# Reshaping a nanobody against the FMN reductase NtaB

The site on NtaB, an NADH-dependent FMN reductase from Oceanibacterium hippocampi, posed a mixed chemical problem. A short helix offered greasy side chains beside an arginine, while the surrounding loops presented acidic groups and exposed backbone. A binder had to cover the hydrophobic surface without burying polar atoms unpaired.

Target sequence: MMPAKSVNASAFREAMGRFVTGVTVVTAMTAEAGPVGITVNSFNSVSLDPPLVLFSIDRLSQQFGPLIRARRYAVNVLGREQEVLSRIFSLPQADRWNGVGYSETSAGSPYFPEALACFDCEAFAQHDGGDHVIFIGRVVDVIVGDPAEPLVYYRGRYNRLESA

Starting nanobody: QVQLVESGGGLVQPGGSLRLSCAASGFTISSYVMGWFRQDPGKEREFVAALITSVDYTAYADSVKGRFTISRDNAKNTLYLQMNNPKPEDTAVYYCARLIIIPGRSIRFVADYWGQGTQVTVSS

Residues are numbered sequentially along each chain, not by an antibody scheme. All structures and outcomes were computed by a prediction model, not measured. Each mutant was built from, and compared with, the best design so far, called the reference.

## Mutant 1

Valine in place of Ile101 and asparagine in place of Arg105, both in CDR3, made the modelled interaction far weaker. Ile101 had formed backbone hydrogen bonds with the target's Gly99 and Gly101, and Arg105 a salt bridge with its Asp146. The nanobody now docked differently, with Val101 against target Tyr153 and Asn105 against target His132.

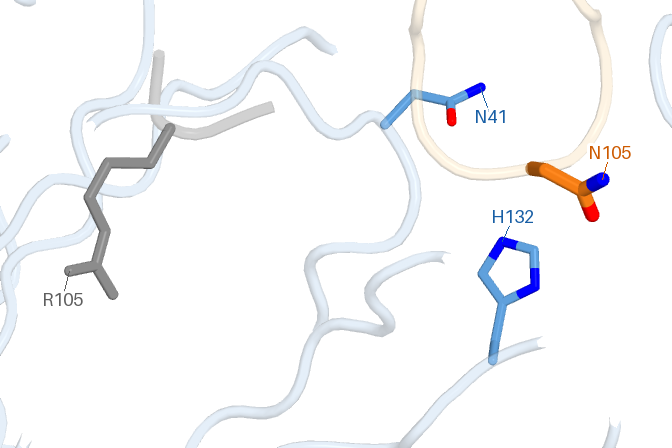
Asparagine in place of Arg105 near target Asn41 and His132, with the old binder laid onto the new pose (old side chain gray, new orange, target blue). Throughout, dashed lines are the polar contacts of just the one model drawn; the text follows the consensus of the predictions, so the two can differ.

## Mutant 2

With arginine in place of Tyr57 in CDR2, predicted affinity fell steeply. The tyrosine had rested on the target's Val84, whereas the mutant could not be placed reliably. A positive charge may have been unwelcome so near target Arg87.

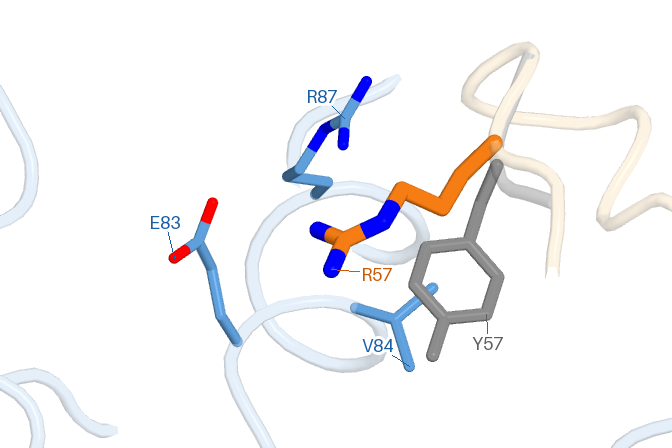
Arginine in place of Tyr57, laid onto the earlier pose, near target Glu83, Val84 and Arg87.

## Mutant 3

Isoleucine in place of Val55 in CDR2 was predicted to bind more tightly. Like valine, it touched the target's Arg87, Ile88 and Leu91 and hydrogen-bonded to Arg87 through its backbone, but it also reached Val84. The extra carbon probably covered more of the hydrophobic helix face. This mutant became the reference.

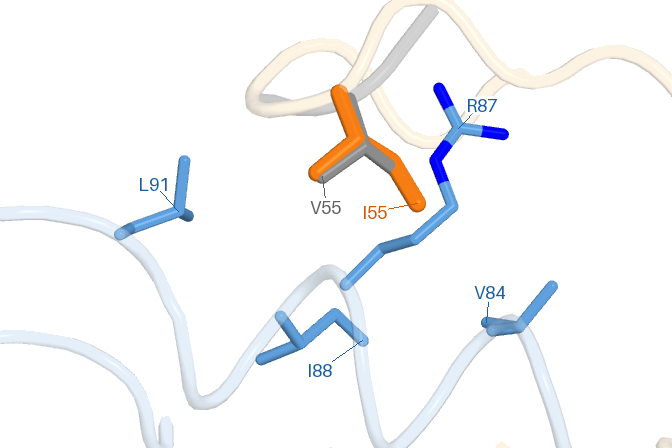
Isoleucine in place of Val55, with target Val84, Arg87, Ile88 and Leu91.

## Mutant 4

Leucine in place of Ile107 in CDR3 left predicted affinity essentially unchanged. Isoleucine had only grazed the target's Glu81, Gln82, Val84 and Leu85, while leucine settled against Val84. Elsewhere, binder Ser31 gained a hydrogen bond to target Asp95, and binder Ile101 lost its packing against target Val100. These differences may have cancelled, and the reference stood.

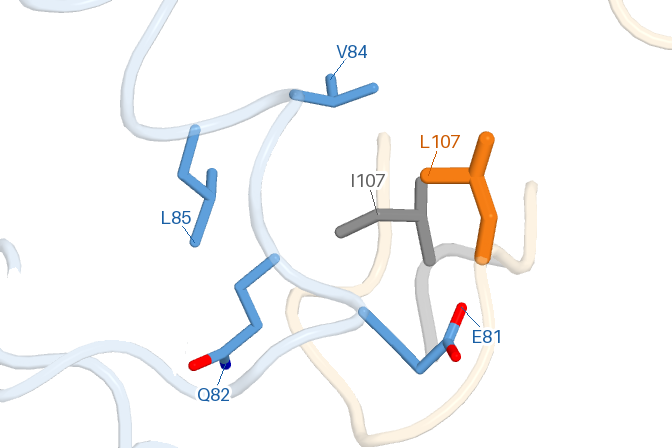
Leucine in place of Ile107, with target Glu81, Gln82, Val84 and Leu85.

## Mutant 5

The mutant with leucine in place of Ile52 in CDR2 ranked far worse. Isoleucine had brushed the target's Val84 and Ile88; leucine leaned on Arg87 in a shifted pose. In CDR3, Pro103 lost target Leu85, and Arg105 lost its backbone hydrogen bond to target Glu114. Branching at position 52 may have helped seat the whole binder.

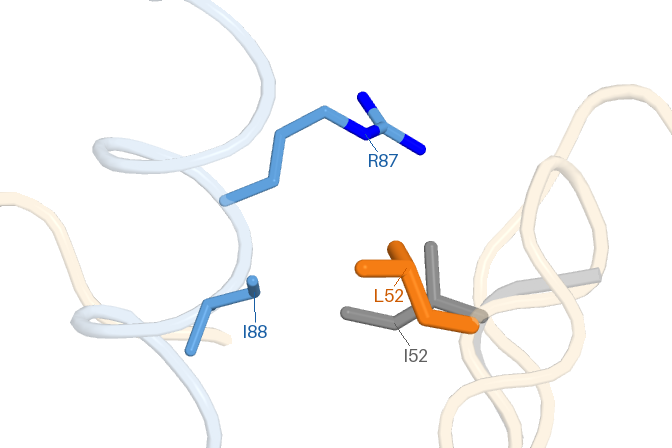
Leucine in place of Ile52 near target Arg87 and Ile88, with the old binder laid onto the new pose.

## Mutant 6

Histidine in place of Ser31 in CDR1, with serine in place of Ile100 in CDR3, made binding much less likely, by the model. Ser31's backbone had hydrogen-bonded to the target's Asn98, and Ile100 had skimmed its Gly99, Val100 and Gly101. The binder adopted another pose, where neither new residue held a lasting contact.

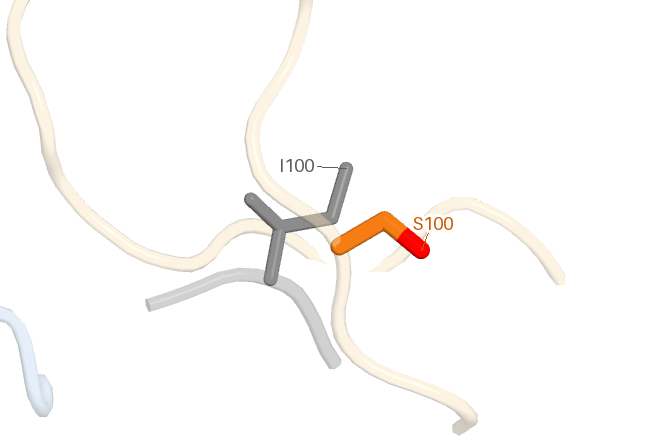
Serine in place of Ile100, with the old binder laid onto the new pose and no target residue close enough to draw.

## Mutant 7

Leucine in place of Ile100, alone, also weakened the modelled interaction greatly. The pose shifted, and the light contact with the target's Gly99 loop vanished. So small a contact hardly explained the loss; isoleucine's shape may instead have supported the CDR3 conformation.

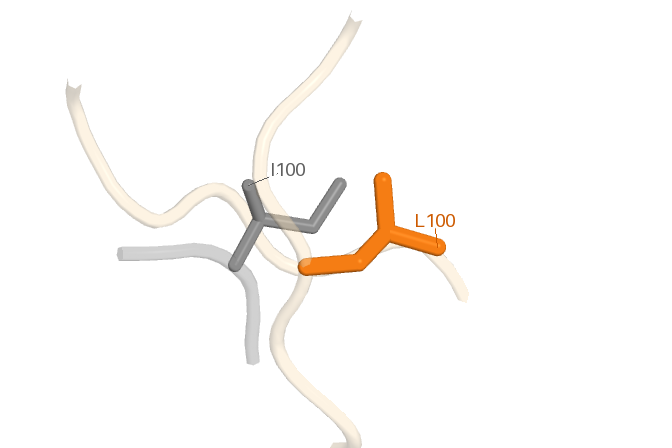
Leucine in place of Ile100, with the old binder laid onto the new pose and no target residue within drawing range.

## Mutant 8

Proline in place of Thr58 in CDR2 and alanine in place of Ile107 lowered predicted affinity. Position 58 had no stable target contact before or after. The nanobody bound in a different arrangement, with Ala107 just reaching the target's Leu60 and Ser61. Backbone strain from proline or lost bulk at 107 could have been responsible.

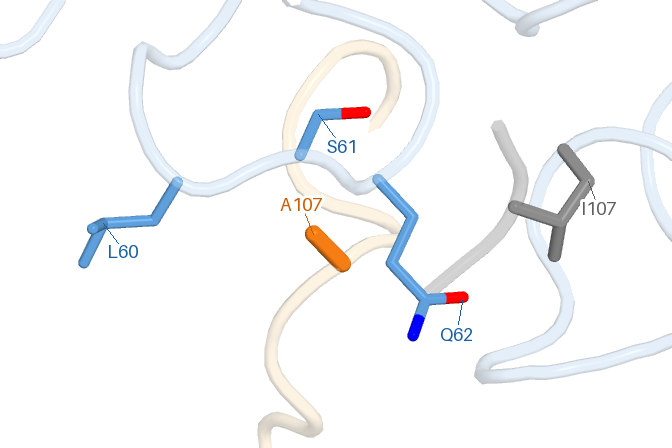
Alanine in place of Ile107 near target Leu60, Ser61 and Gln62, with the old binder laid onto the new pose.

## Mutant 9

This mutant carried leucine in place of Ile52, aspartate in place of Tyr57, methionine in place of Leu99 and lysine in place of Gly104, and it ranked worse. Asp57 traded packing on the target's Val84 for a salt bridge with Arg87, and Lys104 formed another with target Glu114. Leu52 grazed only Val84, and Met99 lost a faint contact with target Gly99. Binder Ile55, meanwhile, gave up target Ile88 and its hydrogen bond to Arg87. The new charge pairs apparently did not make up for a looser hold on the helix.

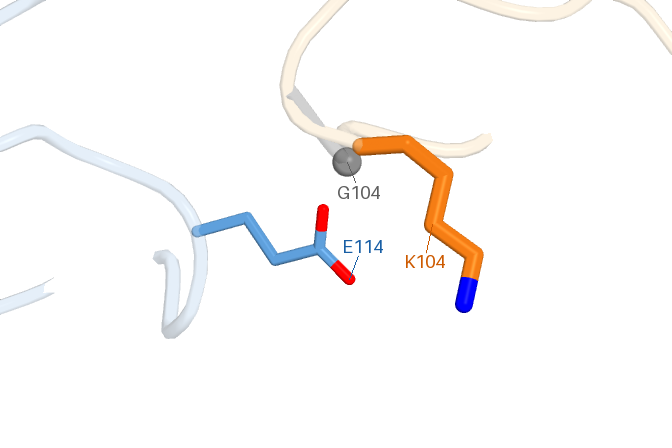
Lysine in place of Gly104, with target Glu114.

## Mutant 10

Predicted affinity increased with isoleucine in place of Thr53, arginine in place of Ser54, leucine in place of Ile101 and threonine in place of Val110. Ser54 had scarcely reached the target's Leu91, but Arg54 lay against it and hydrogen-bonded to the backbone of target Arg96 and Asn98. Arginine's long stem and polar tip plausibly suited this boundary, though no change was tested alone. Leu101 kept the backbone pairing but no longer packed against target Val100, and positions 53 and 110 still made no steady contact. All four changes entered the reference.

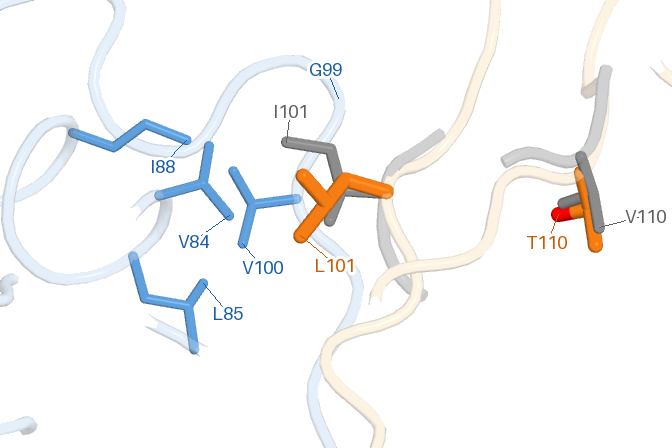
Leucine in place of Ile101 and threonine in place of Val110, with target Val84, Leu85, Ile88, Gly99 and Val100.

## Mutant 11

Serine in place of Val33 in CDR1 and asparagine in place of Pro103 in CDR3 were predicted to bind far more weakly. Ser33 lost valine's contact with the target's Gly99. Asn103 kept target Phe112 and hydrogen-bonded to the Gly101 backbone, but gave up proline's packing on Leu85 and backbone bond to Gln82. Binder Arg105 also lost a bond to target Glu114. Polar groups seemed poor substitutes for these compact nonpolar side chains.

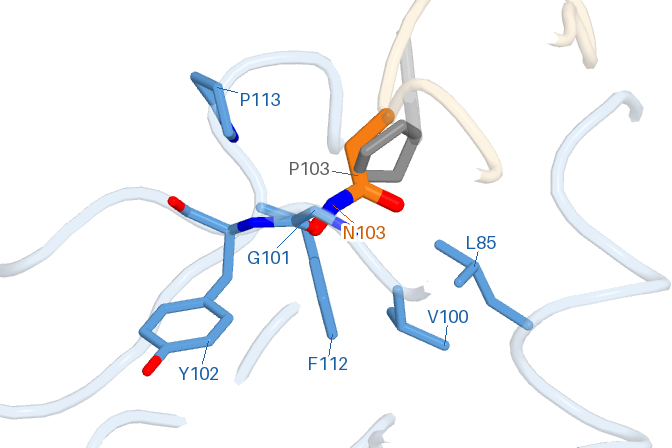
Asparagine in place of Pro103, with target Leu85, Val100, Gly101, Tyr102, Phe112 and Pro113.

## Mutant 12

With lysine in place of Ser106 and asparagine in place of Ile107, the modelled interaction grew stronger. Ile107 had packed against the target's Val84, whereas Asn107 hydrogen-bonded to the Glu81 backbone, and binder Arg105 gained packing against target Asp146. Position 106 stayed without a steady contact, although its charge might have complemented this acidic region. Both changes were carried forward.

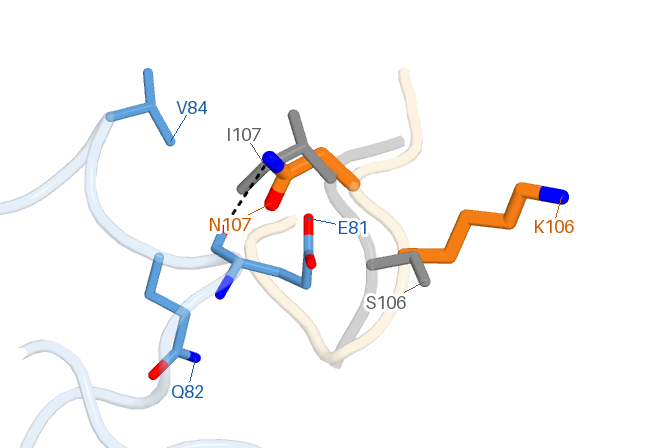
Asparagine in place of Ile107 and lysine in place of Ser106, with target Glu81, Gln82 and Val84.

## Mutant 13

Tyrosine in place of Arg54, valine in place of Ile55, valine in place of Leu101 and aspartate in place of Arg105 ranked far worse. No dependable pose emerged. Arg105 had hydrogen-bonded to the backbone of the target's Glu114, Asp146 and Pro147, where an acid would probably be repelled. The changes also removed Arg54's hydrogen-bonding tip and shortened two side chains touching target Val84, so the cause remained uncertain.

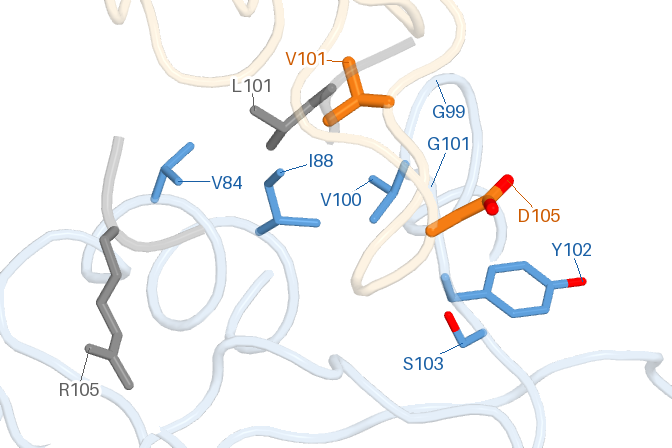
Aspartate in place of Arg105 and valine in place of Leu101, laid onto the earlier pose, near target Val84, Ile88 and Gly99 to Ser103.

## Mutant 14

Leucine in place of Tyr32, leucine in place of Ile55, methionine in place of Tyr57 and histidine in place of Leu101 sharply decreased predicted affinity. Leu32 still touched the target's Asn98, Met57 touched its Val84 and Arg87, and His101 preserved leucine's contacts. Leu55, however, lost target Val84, Ile88 and the hydrogen bond to Arg87, and binder Ser31, Val33 and Arg105 each lost a contact. Poorer helix coverage probably contributed.

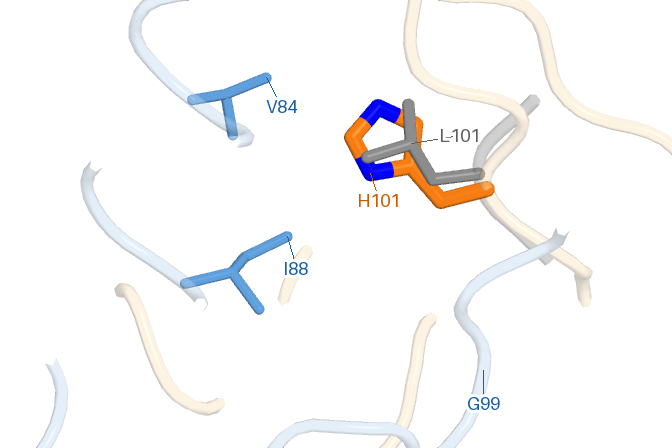
Histidine in place of Leu101, with target Val84, Ile88 and Gly99.

## Mutant 15

Leucine in place of Val33 and phenylalanine in place of Tyr57 made binding less likely, by the model. Each kept its target partner, Gly99 and Val84 respectively. Binder Leu101 lost target Val84, and binder Arg54 switched a hydrogen bond from the target's Arg96 backbone to Asp95. These modest rearrangements did not clearly explain the decline.

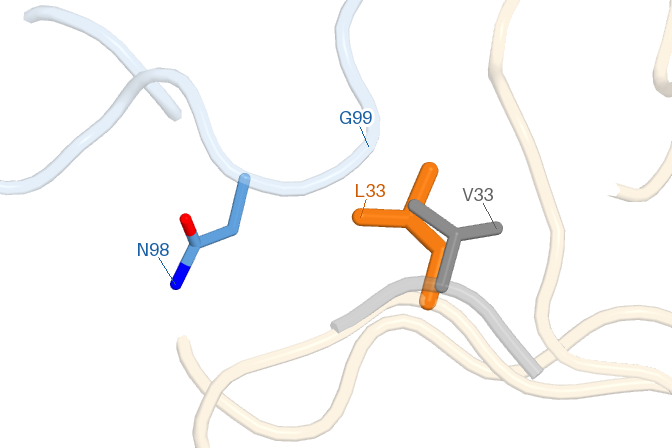
Leucine in place of Val33, with target Asn98 and Gly99.

## Mutant 16

Histidine in place of Arg54, together with phenylalanine in place of Ile100, was predicted to bind much more weakly. Phe100 pressed more closely than isoleucine on the target's Gly99 and Val100. His54 only brushed target Leu91 and Asp95, without arginine's bonds to the Arg96 and Asn98 backbone. Histidine was probably too short, though position 100 had proved sensitive too.

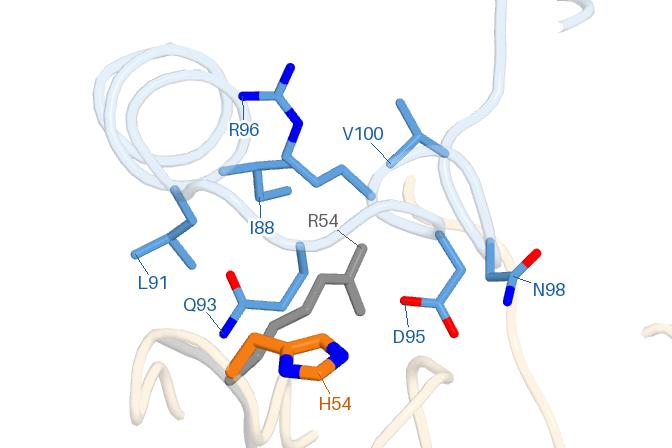
Histidine in place of Arg54, with target Ile88, Leu91, Gln93, Asp95, Arg96, Asn98 and Val100.

## What this target wants from a binder

The best design was mutant 12, which included the changes from mutants 3 and 10. It ranked far above the starting nanobody, and its interface was predicted with confidence.

Final nanobody: QVQLVESGGGLVQPGGSLRLSCAASGFTISSYVMGWFRQDPGKEREFVAALIIRIDYTAYADSVKGRFTISRDNAKNTLYLQMNNPKPEDTAVYYCARLILIPGRKNRFTADYWGQGTQVTVSS

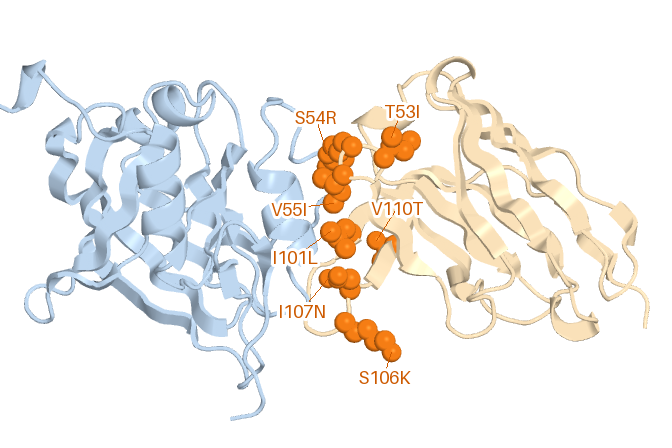
The final complex, with the target pale blue, the binder pale orange and side chains that differ from the start as orange spheres.

The predictions favored closely fitted nonpolar groups over the target's Val84, Leu85, Ile88, Leu91 and Phe112, supplied by the binder's Ile55, Tyr57, Leu101 and Pro103. Leu101 also paired its backbone with target Gly99 and Gly101, while binder Ser31, Tyr32 and Val33 lay along the same loop.

Around that core, the model favored designs with hydrogen-bond donors aimed at target backbone: Arg54 toward Arg96 and Asn98, Arg105 toward Glu114, Asp146 and Pro147, and Asn107 toward Glu81. These preferences came from combined changes and were therefore less certain.

The predictions argued against arginine at binder position 57 and against replacing Ile52 or Ile100, even with leucine, although both touched the target only lightly. New salt bridges were not enough in a design whose packing on the helix had loosened.